# Designing a minibinder for the strand face of YacL

The binder covers a surface of β-strands and adjoining loops on the bacterial putative PIN and TRAM-domain containing protein YacL. All structures and binding outcomes here are computed, not measured.

Target sequence: MRVFILKEGKEANQGVAYLDDGTMVVVDNARKMIGRTIEATVTSVLQTTAGKMIFGRYVEDTRSTRGSRSSHATEES

Starting binder, 73 residues: SNRSAAEPVRELERLMARFNRKERELRRERRRGASSRIIARILRQLDRLMDMQTSVFNEYLRAKAAEEAAANQ

The two are predicted to dock like this:
Amino acid sequence: MRVFILKEGKEANQGVAYLDDGTMVVVDNARKMIGRTIEATVTSVLQTTAGKMIFGRYVEDTRSTRGSRSSHATEES
Amino acid sequence: SNRSAAEPVRELERLMARFNRKERELRRERRRGASSRIIARILRQLDRLMDMQTSVFNEYLRAKAAEEAAANQ
Repeated sequence: MRVFILKEGKEANQGVAYLDDGTMVVVDNARKMIGRTIEATVTSVLQTTAGKMIFGRYVEDTRSTRGSRSSHATEES
Repeated sequence: SNRSAAEPVRELERLMARFNRKERELRRERRRGASSRIIARILRQLDRLMDMQTSVFNEYLRAKAAEEAAANQ
């Protein structure tokens, strides 16, 4: 899921986001992504009588090992 | 056993209800044109509730992991 990280969380390098419907999403490993929209993997959903809470984690996408130099062939996609 | 994980769930329910009430207060104060100082205070209170929710949610996750580890002994 894509979420915008609004602020740091309380523990463990967490970031906090809200979905459009107001659902709180706590994202592990997202503290450094404050102010950015990221792809978070949902790891837990807790449903309560007062609403739901989502826990996810951010995994930095490092599939691109291009060493900062962008290949023109890659850019054509 | 769901007993140790059930306590954080109940606490999260209470915190979420408090958050929802405070959020309604924020909307009410904005409609009446409350000062930025009042709005900022409410936003800080929401922030504290959010932090408490994440702390308790982390305890829930740890309790679940511990229960699963013990059950596998």

Two binder helices lie across target Val16, Tyr18, Met24, Val26, Leu46, Met53 and Phe55, with Lys7, Lys10 and Glu11 along one edge and the Thr49–Ala50 loop along another. Mutations always refer to the binder and are made on the incumbent, the best design so far.

## The second helix and its surroundings

Problem. Design 1 changes serine 4 to threonine, alanine 17 to arginine, glutamate 23 to aspartate and asparagine 58 to methionine. Ala17 grazes target Ala50, Asn58 hydrogen-bonds to target Glu11 and Gln14, and the others have no lasting contact. Is predicted binding worse or better?

Solution. Better, so this becomes the incumbent. Arg17 hydrogen-bonds to target Thr49, and Met58 rests against target Glu11 and Phe55. Either could help, but this design cannot separate the mutations.

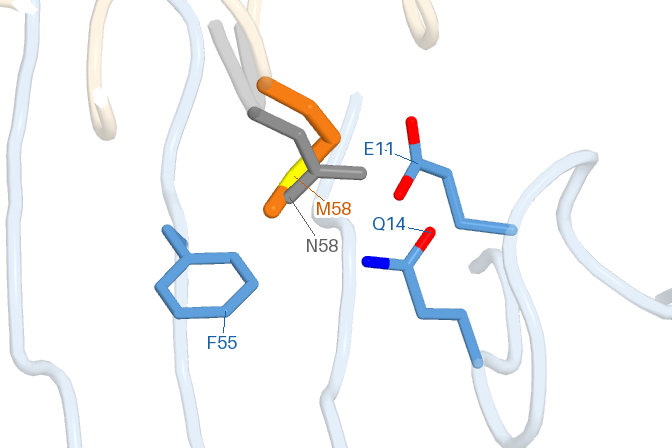
Asparagine 58 to methionine near target Glu11, Gln14 and Phe55, with the old side chain gray, the new one orange and target residues blue. Only one of the repeated predictions is pictured each time, with dashes for its possible hydrogen bonds; only those that persist from model to model count as bonds in the text.

Problem. Design 2 changes alanine 65 to glutamate, at a position without lasting target contact. Claim: it is predicted to outbind the incumbent. Agree or disagree?

Solution. Disagree; it is about equal and is not kept. Glu65 finds no partner either.

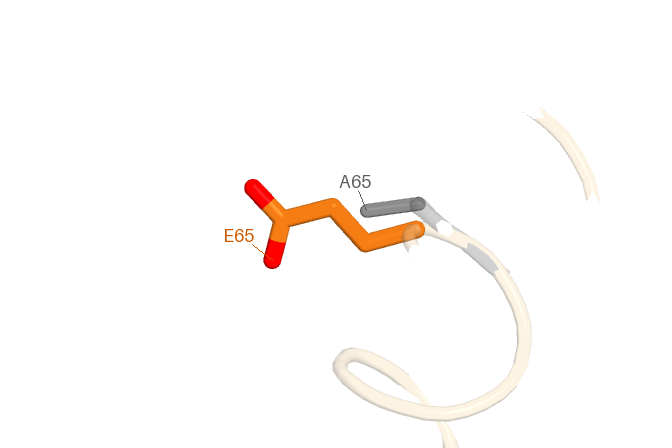
Alanine 65 to glutamate, with no target residue close enough to draw.

Problem. Design 3 changes serine 55 to glutamate and methionine 58 to glutamine. Ser55 brushes target Lys10; Met58 meets target Glu11 and Phe55. Is predicted binding unchanged?

Solution. No, it goes down. Glu55 forms a salt bridge with target Lys10, and Gln58 hydrogen-bonds to target Gln14. These polar gains may not repay the lost methionine packing.

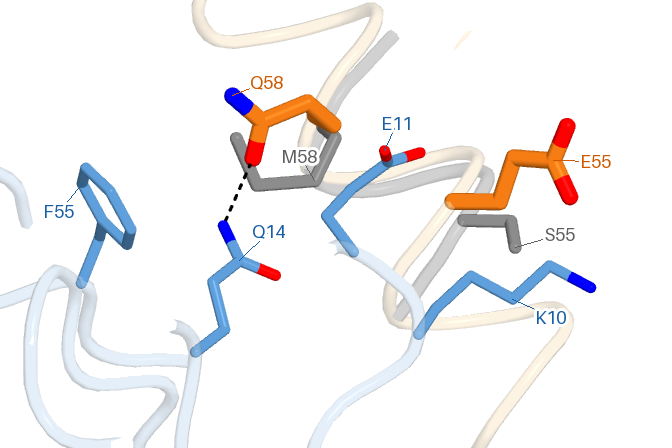
Serine 55 to glutamate and methionine 58 to glutamine near target Lys10, Glu11, Gln14 and Phe55.

Problem. Design 4 changes glutamine 53 to leucine. Gln53 only skims target Met24 and Met53. How should its predicted binding rank against the incumbent's?

Solution. Above it, and Leu53 is kept. Leucine settles against both methionines, whose nonpolar side chains probably suit a hydrocarbon better than an amide.

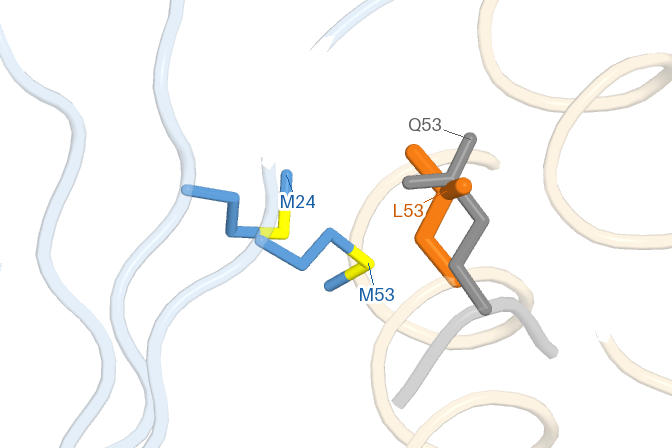
Glutamine 53 to leucine beside target Met24 and Met53.

Problem. Design 5 changes aspartate 51 to glutamate and leucine 53 to tyrosine. Asp51 forms a salt bridge with target Lys7 and touches target Lys10; Leu53 meets the target methionines. Is predicted binding worse or better?

Solution. Far worse. The binder cannot be placed reliably, so its contacts are unknown. Tyrosine may be too bulky, or glutamate too long.

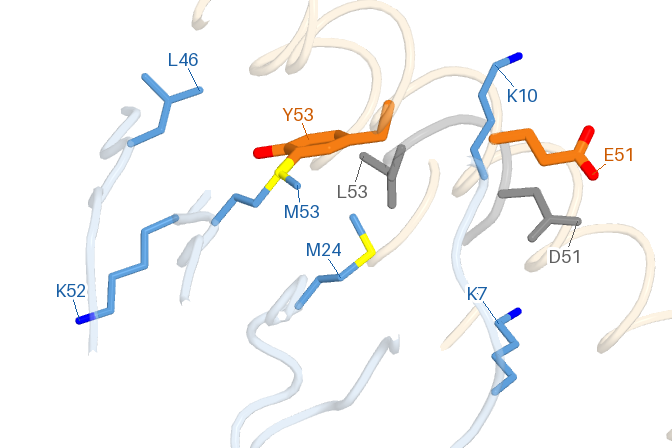
Aspartate 51 to glutamate and leucine 53 to tyrosine near target Lys7, Lys10, Met24 and Met53.

Problem. Design 6 changes proline 8 to leucine in the first helix and alanine 34 to glycine in the connecting loop. Neither has lasting target contact. Claim: predicted binding improves. Agree or disagree?

Solution. Agree, by a large margin, and both are kept. Neither new residue engages the target, though binder Met50 gains contact with target Val16, and binder Thr54 with target Met24. Removing proline might steady the helix, or glycine might ease the turn; the contacts do not settle the cause.

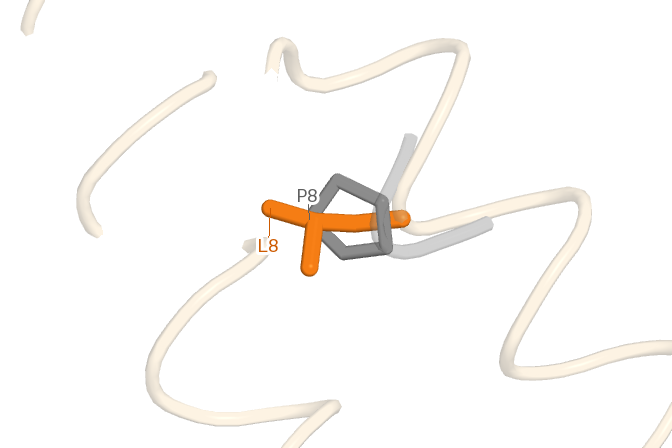
Proline 8 to leucine, with no target residue within drawing range.

Problem. Design 7 changes threonine 54 to alanine. Thr54 lies against target Val16, Met24 and Val26. Is predicted binding unchanged?

Solution. No, it falls. Ala54 only grazes target Met24 and Val26, and binder Met50 loses target Val16. Alanine is probably too small to fill this spot.

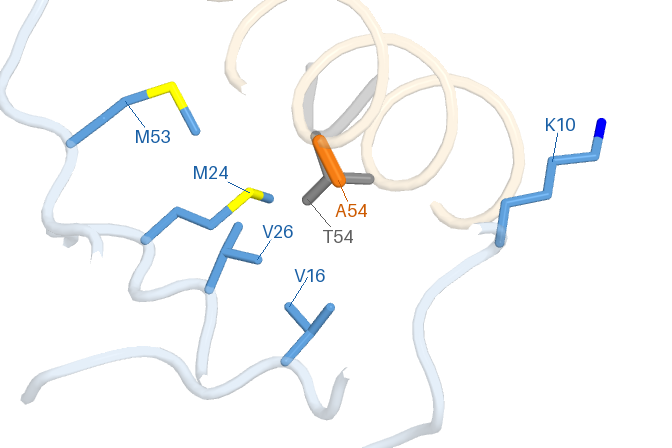
Threonine 54 to alanine over target Val16, Met24 and Val26.

## The Thr49 loop and the strand face

Problem. Design 8 changes arginine 17 to tyrosine. Arg17 hydrogen-bonds to target Thr49. Where should its predicted binding rank?

Solution. Level with the incumbent, which stays. Tyr17 merely brushes target Ala50, suggesting that the hydrogen bond contributes little.

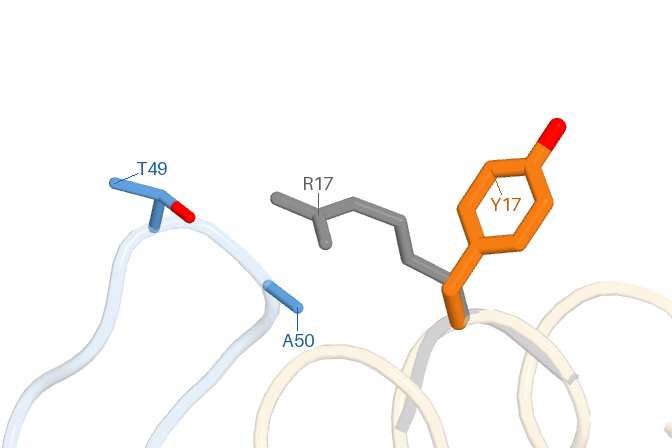
Arginine 17 to tyrosine beside target Thr49 and Ala50.

Problem. Design 9 changes leucine 12 to asparagine and glutamate 13 to serine. Leu12 lightly touches target Leu46 and Met53; Glu13 rests on target Thr48. Is predicted binding worse or better?

Solution. Worse. Asn12 contacts target Leu46, but Ser13 only skims target Thr48 and Ala50, and binder Thr54 loses target Val16 and Met24. Both new residues favor helices less, which may loosen the fit.

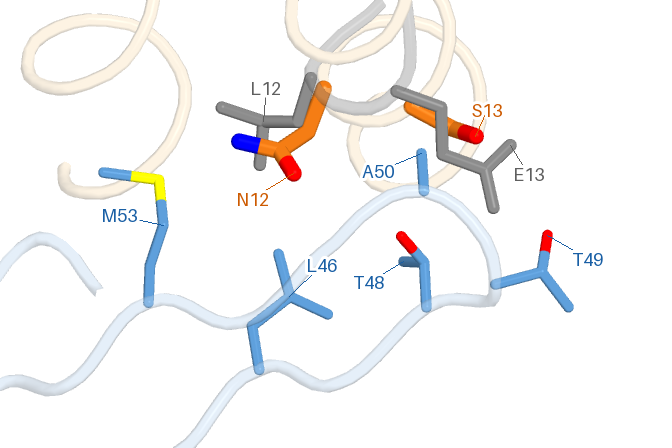
Leucine 12 to asparagine and glutamate 13 to serine near target Leu46, Thr48, Ala50 and Met53.

Problem. Design 10 changes methionine 58 to asparagine, restoring the starting residue. Met58 meets target Glu11 and Phe55. Claim: this is predicted to bind better. Agree or disagree?

Solution. Disagree; it is worse. Asn58 keeps target Glu11 and hydrogen-bonds to target Gln14, but gives up Phe55, and nearby packing thins. This isolates methionine's benefit, probably its nonpolar reach to the aromatic ring.

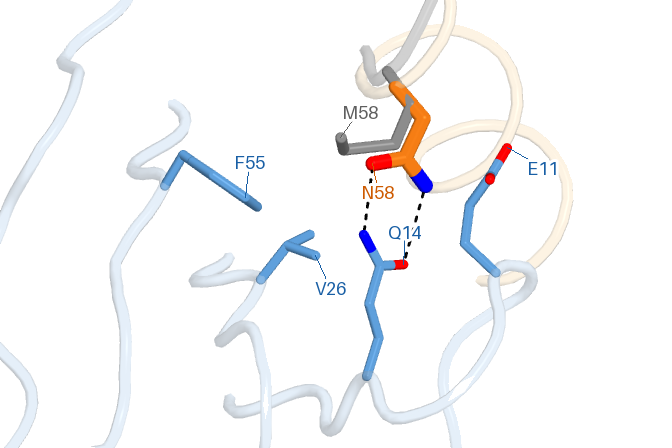
Methionine 58 to asparagine near target Glu11, Gln14, Val26 and Phe55.

Problem. Design 11 changes phenylalanine 19 to tyrosine, arginine 37 to glutamate, glutamine 45 to glutamate and threonine 54 to valine. Phe19 contacts target Tyr18 and Met24, Thr54 covers target Val16, Met24 and Val26, and the others have no lasting contact. Is predicted binding unchanged?

Solution. No, it drops. Tyr19 only brushes target Tyr18, Val54 retains only target Val26, and the glutamates find no partners. Reduced coverage around target Met24 is a plausible cause.

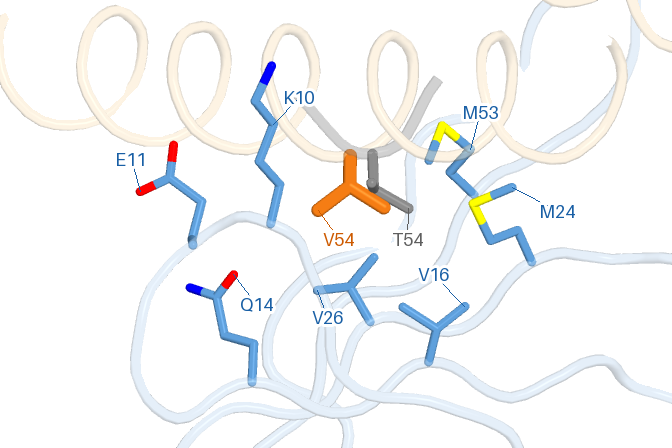
Threonine 54 to valine near target Val16, Met24 and Val26.

Problem. Design 12 changes arginine 17 to phenylalanine, phenylalanine 19 to tyrosine, aspartate 51 to tyrosine and leucine 53 to arginine. On the target, the old residues respectively meet Thr49; Tyr18 and Met24; Lys7 and Lys10; and Met24 and Met53. How should predicted binding rank?

Solution. Far below the incumbent's. Phe17 grazes target Ala50, Tyr19 loses steady contact, Tyr51 keeps only target Lys10, and Arg53 only target Met24. The lost salt bridge and a charge on nonpolar surface are both suspects.

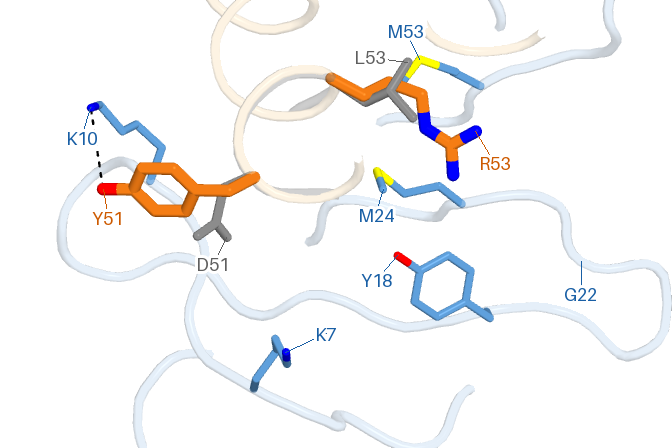
Aspartate 51 to tyrosine and leucine 53 to arginine near target Lys7, Lys10, Met24 and Met53.

## The edges of the site

Problem. Design 13 changes arginine 17 to lysine. Arg17 hydrogen-bonds to target Thr49. Is predicted binding worse or better?

Solution. Neither, so Arg17 stays. Lys17 leans on target Ala50 instead, and the hydrogen bond again looks dispensable.

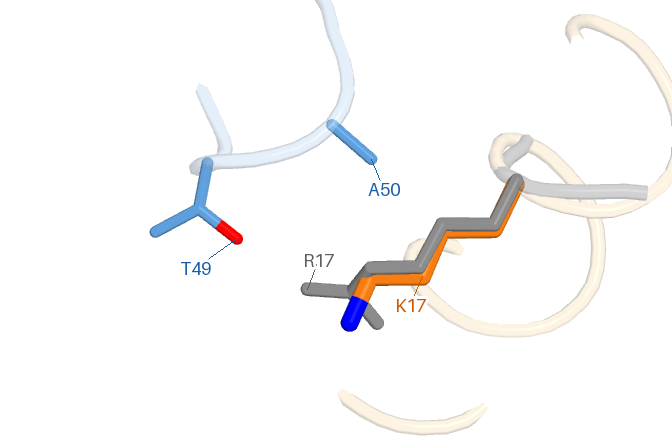
Arginine 17 to lysine beside target Thr49 and Ala50.

Problem. Design 14 changes arginine 17 to alanine and phenylalanine 19 to tyrosine. Arg17 bonds to target Thr49; Phe19 contacts target Tyr18 and Met24. Claim: predicted binding beats the incumbent's. Agree or disagree?

Solution. Disagree; it is far worse. Ala17 and Tyr19 merely graze target Ala50 and Tyr18 respectively, and binder Val9 and Met50 lose contacts. The added hydroxyl may disrupt nonpolar packing, but Tyr19 never appears alone, and alanine's small size could matter too.

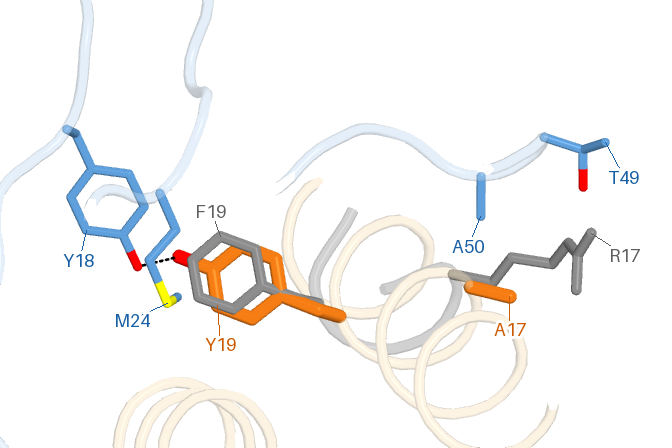
Arginine 17 to alanine and phenylalanine 19 to tyrosine near target Tyr18, Met24, Thr49 and Ala50.

Problem. Design 15 changes methionine 16 to threonine and methionine 58 to arginine. Met16 lies against target Ala50, Gly51 and Met53; Met58 against target Glu11 and Phe55. Is predicted binding unchanged?

Solution. No, it falls sharply, and no trustworthy binding arrangement emerges. Losing long, flexible nonpolar side chains from both helices may be responsible.

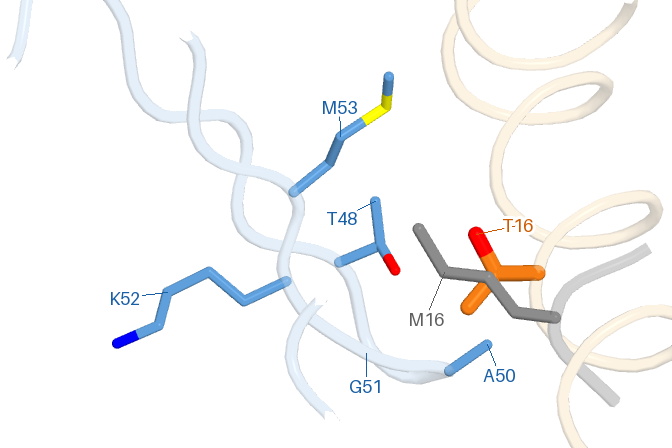
Methionine 16 to threonine near target Ala50, Gly51 and Met53.

Problem. Design 16 changes arginine 17 to leucine and aspartate 51 to tryptophan. Arg17 bonds to target Thr49; Asp51 pairs with target Lys7 and touches target Lys10. Where should predicted binding rank?

Solution. Far below the incumbent's. Leu17 contacts target Ala50 and Trp51 target Lys10, but the salt bridge disappears. Binder Thr54 trades its packing for a hydrogen bond to the target Lys10 backbone. Since position 17 tolerates some substitutions, bulky, uncharged Trp51 is the likelier cause.

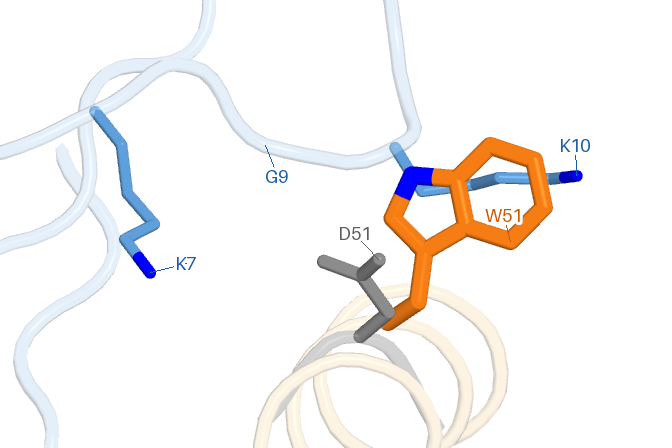
Aspartate 51 to tryptophan near target Lys7, Gly9 and Lys10.

## The whole interface

The best overall is design 6, which carries the mutations of designs 1, 4 and 6. Its modelled interface is confident, and it is predicted to bind far better than the start.

Final binder: SNRTAAELVRELERLMRRFNRKDRELRRERRRGGSSRIIARILRQLDRLMDMLTSVFMEYLRAKAAEEAAANQ

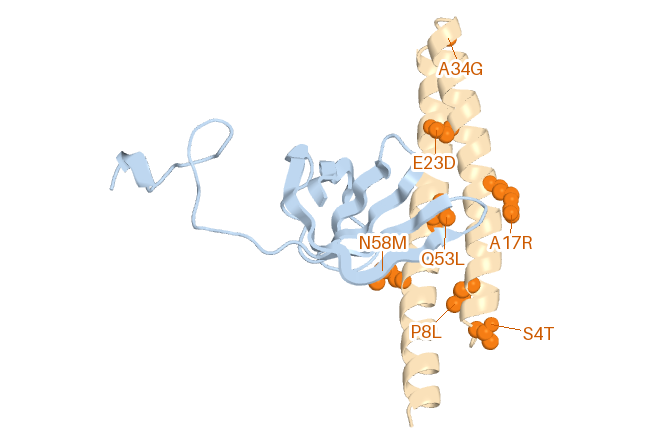
The final complex, with the target pale blue, the binder pale orange and side chains that differ from the start as orange spheres.

The predictions favor close coverage of the target's nonpolar strands. Single mutations support binder Leu53 against target Met24 and Met53, Thr54 over target Val16, Met24 and Val26, and Met58 reaching target Phe55. Binder Met50 and Phe57 also cover this face, though neither is varied.

Combined mutations suggest, less firmly, keeping binder Met16 by the target's Ala50 loop, Phe19 by target Tyr18, and the short, acidic Asp51 by target Lys7. Binder Leu8 and Gly34 are favored as a pair despite lying off the interface, while position 17 accepts arginine, lysine or tyrosine.

The predictions disfavor shrinking binder position 54 and trading nonpolar packing for polar contacts at 53 or 58. Aromatics at 51 or 53 and tyrosine at 19 are also best avoided, though each appears only alongside other mutations.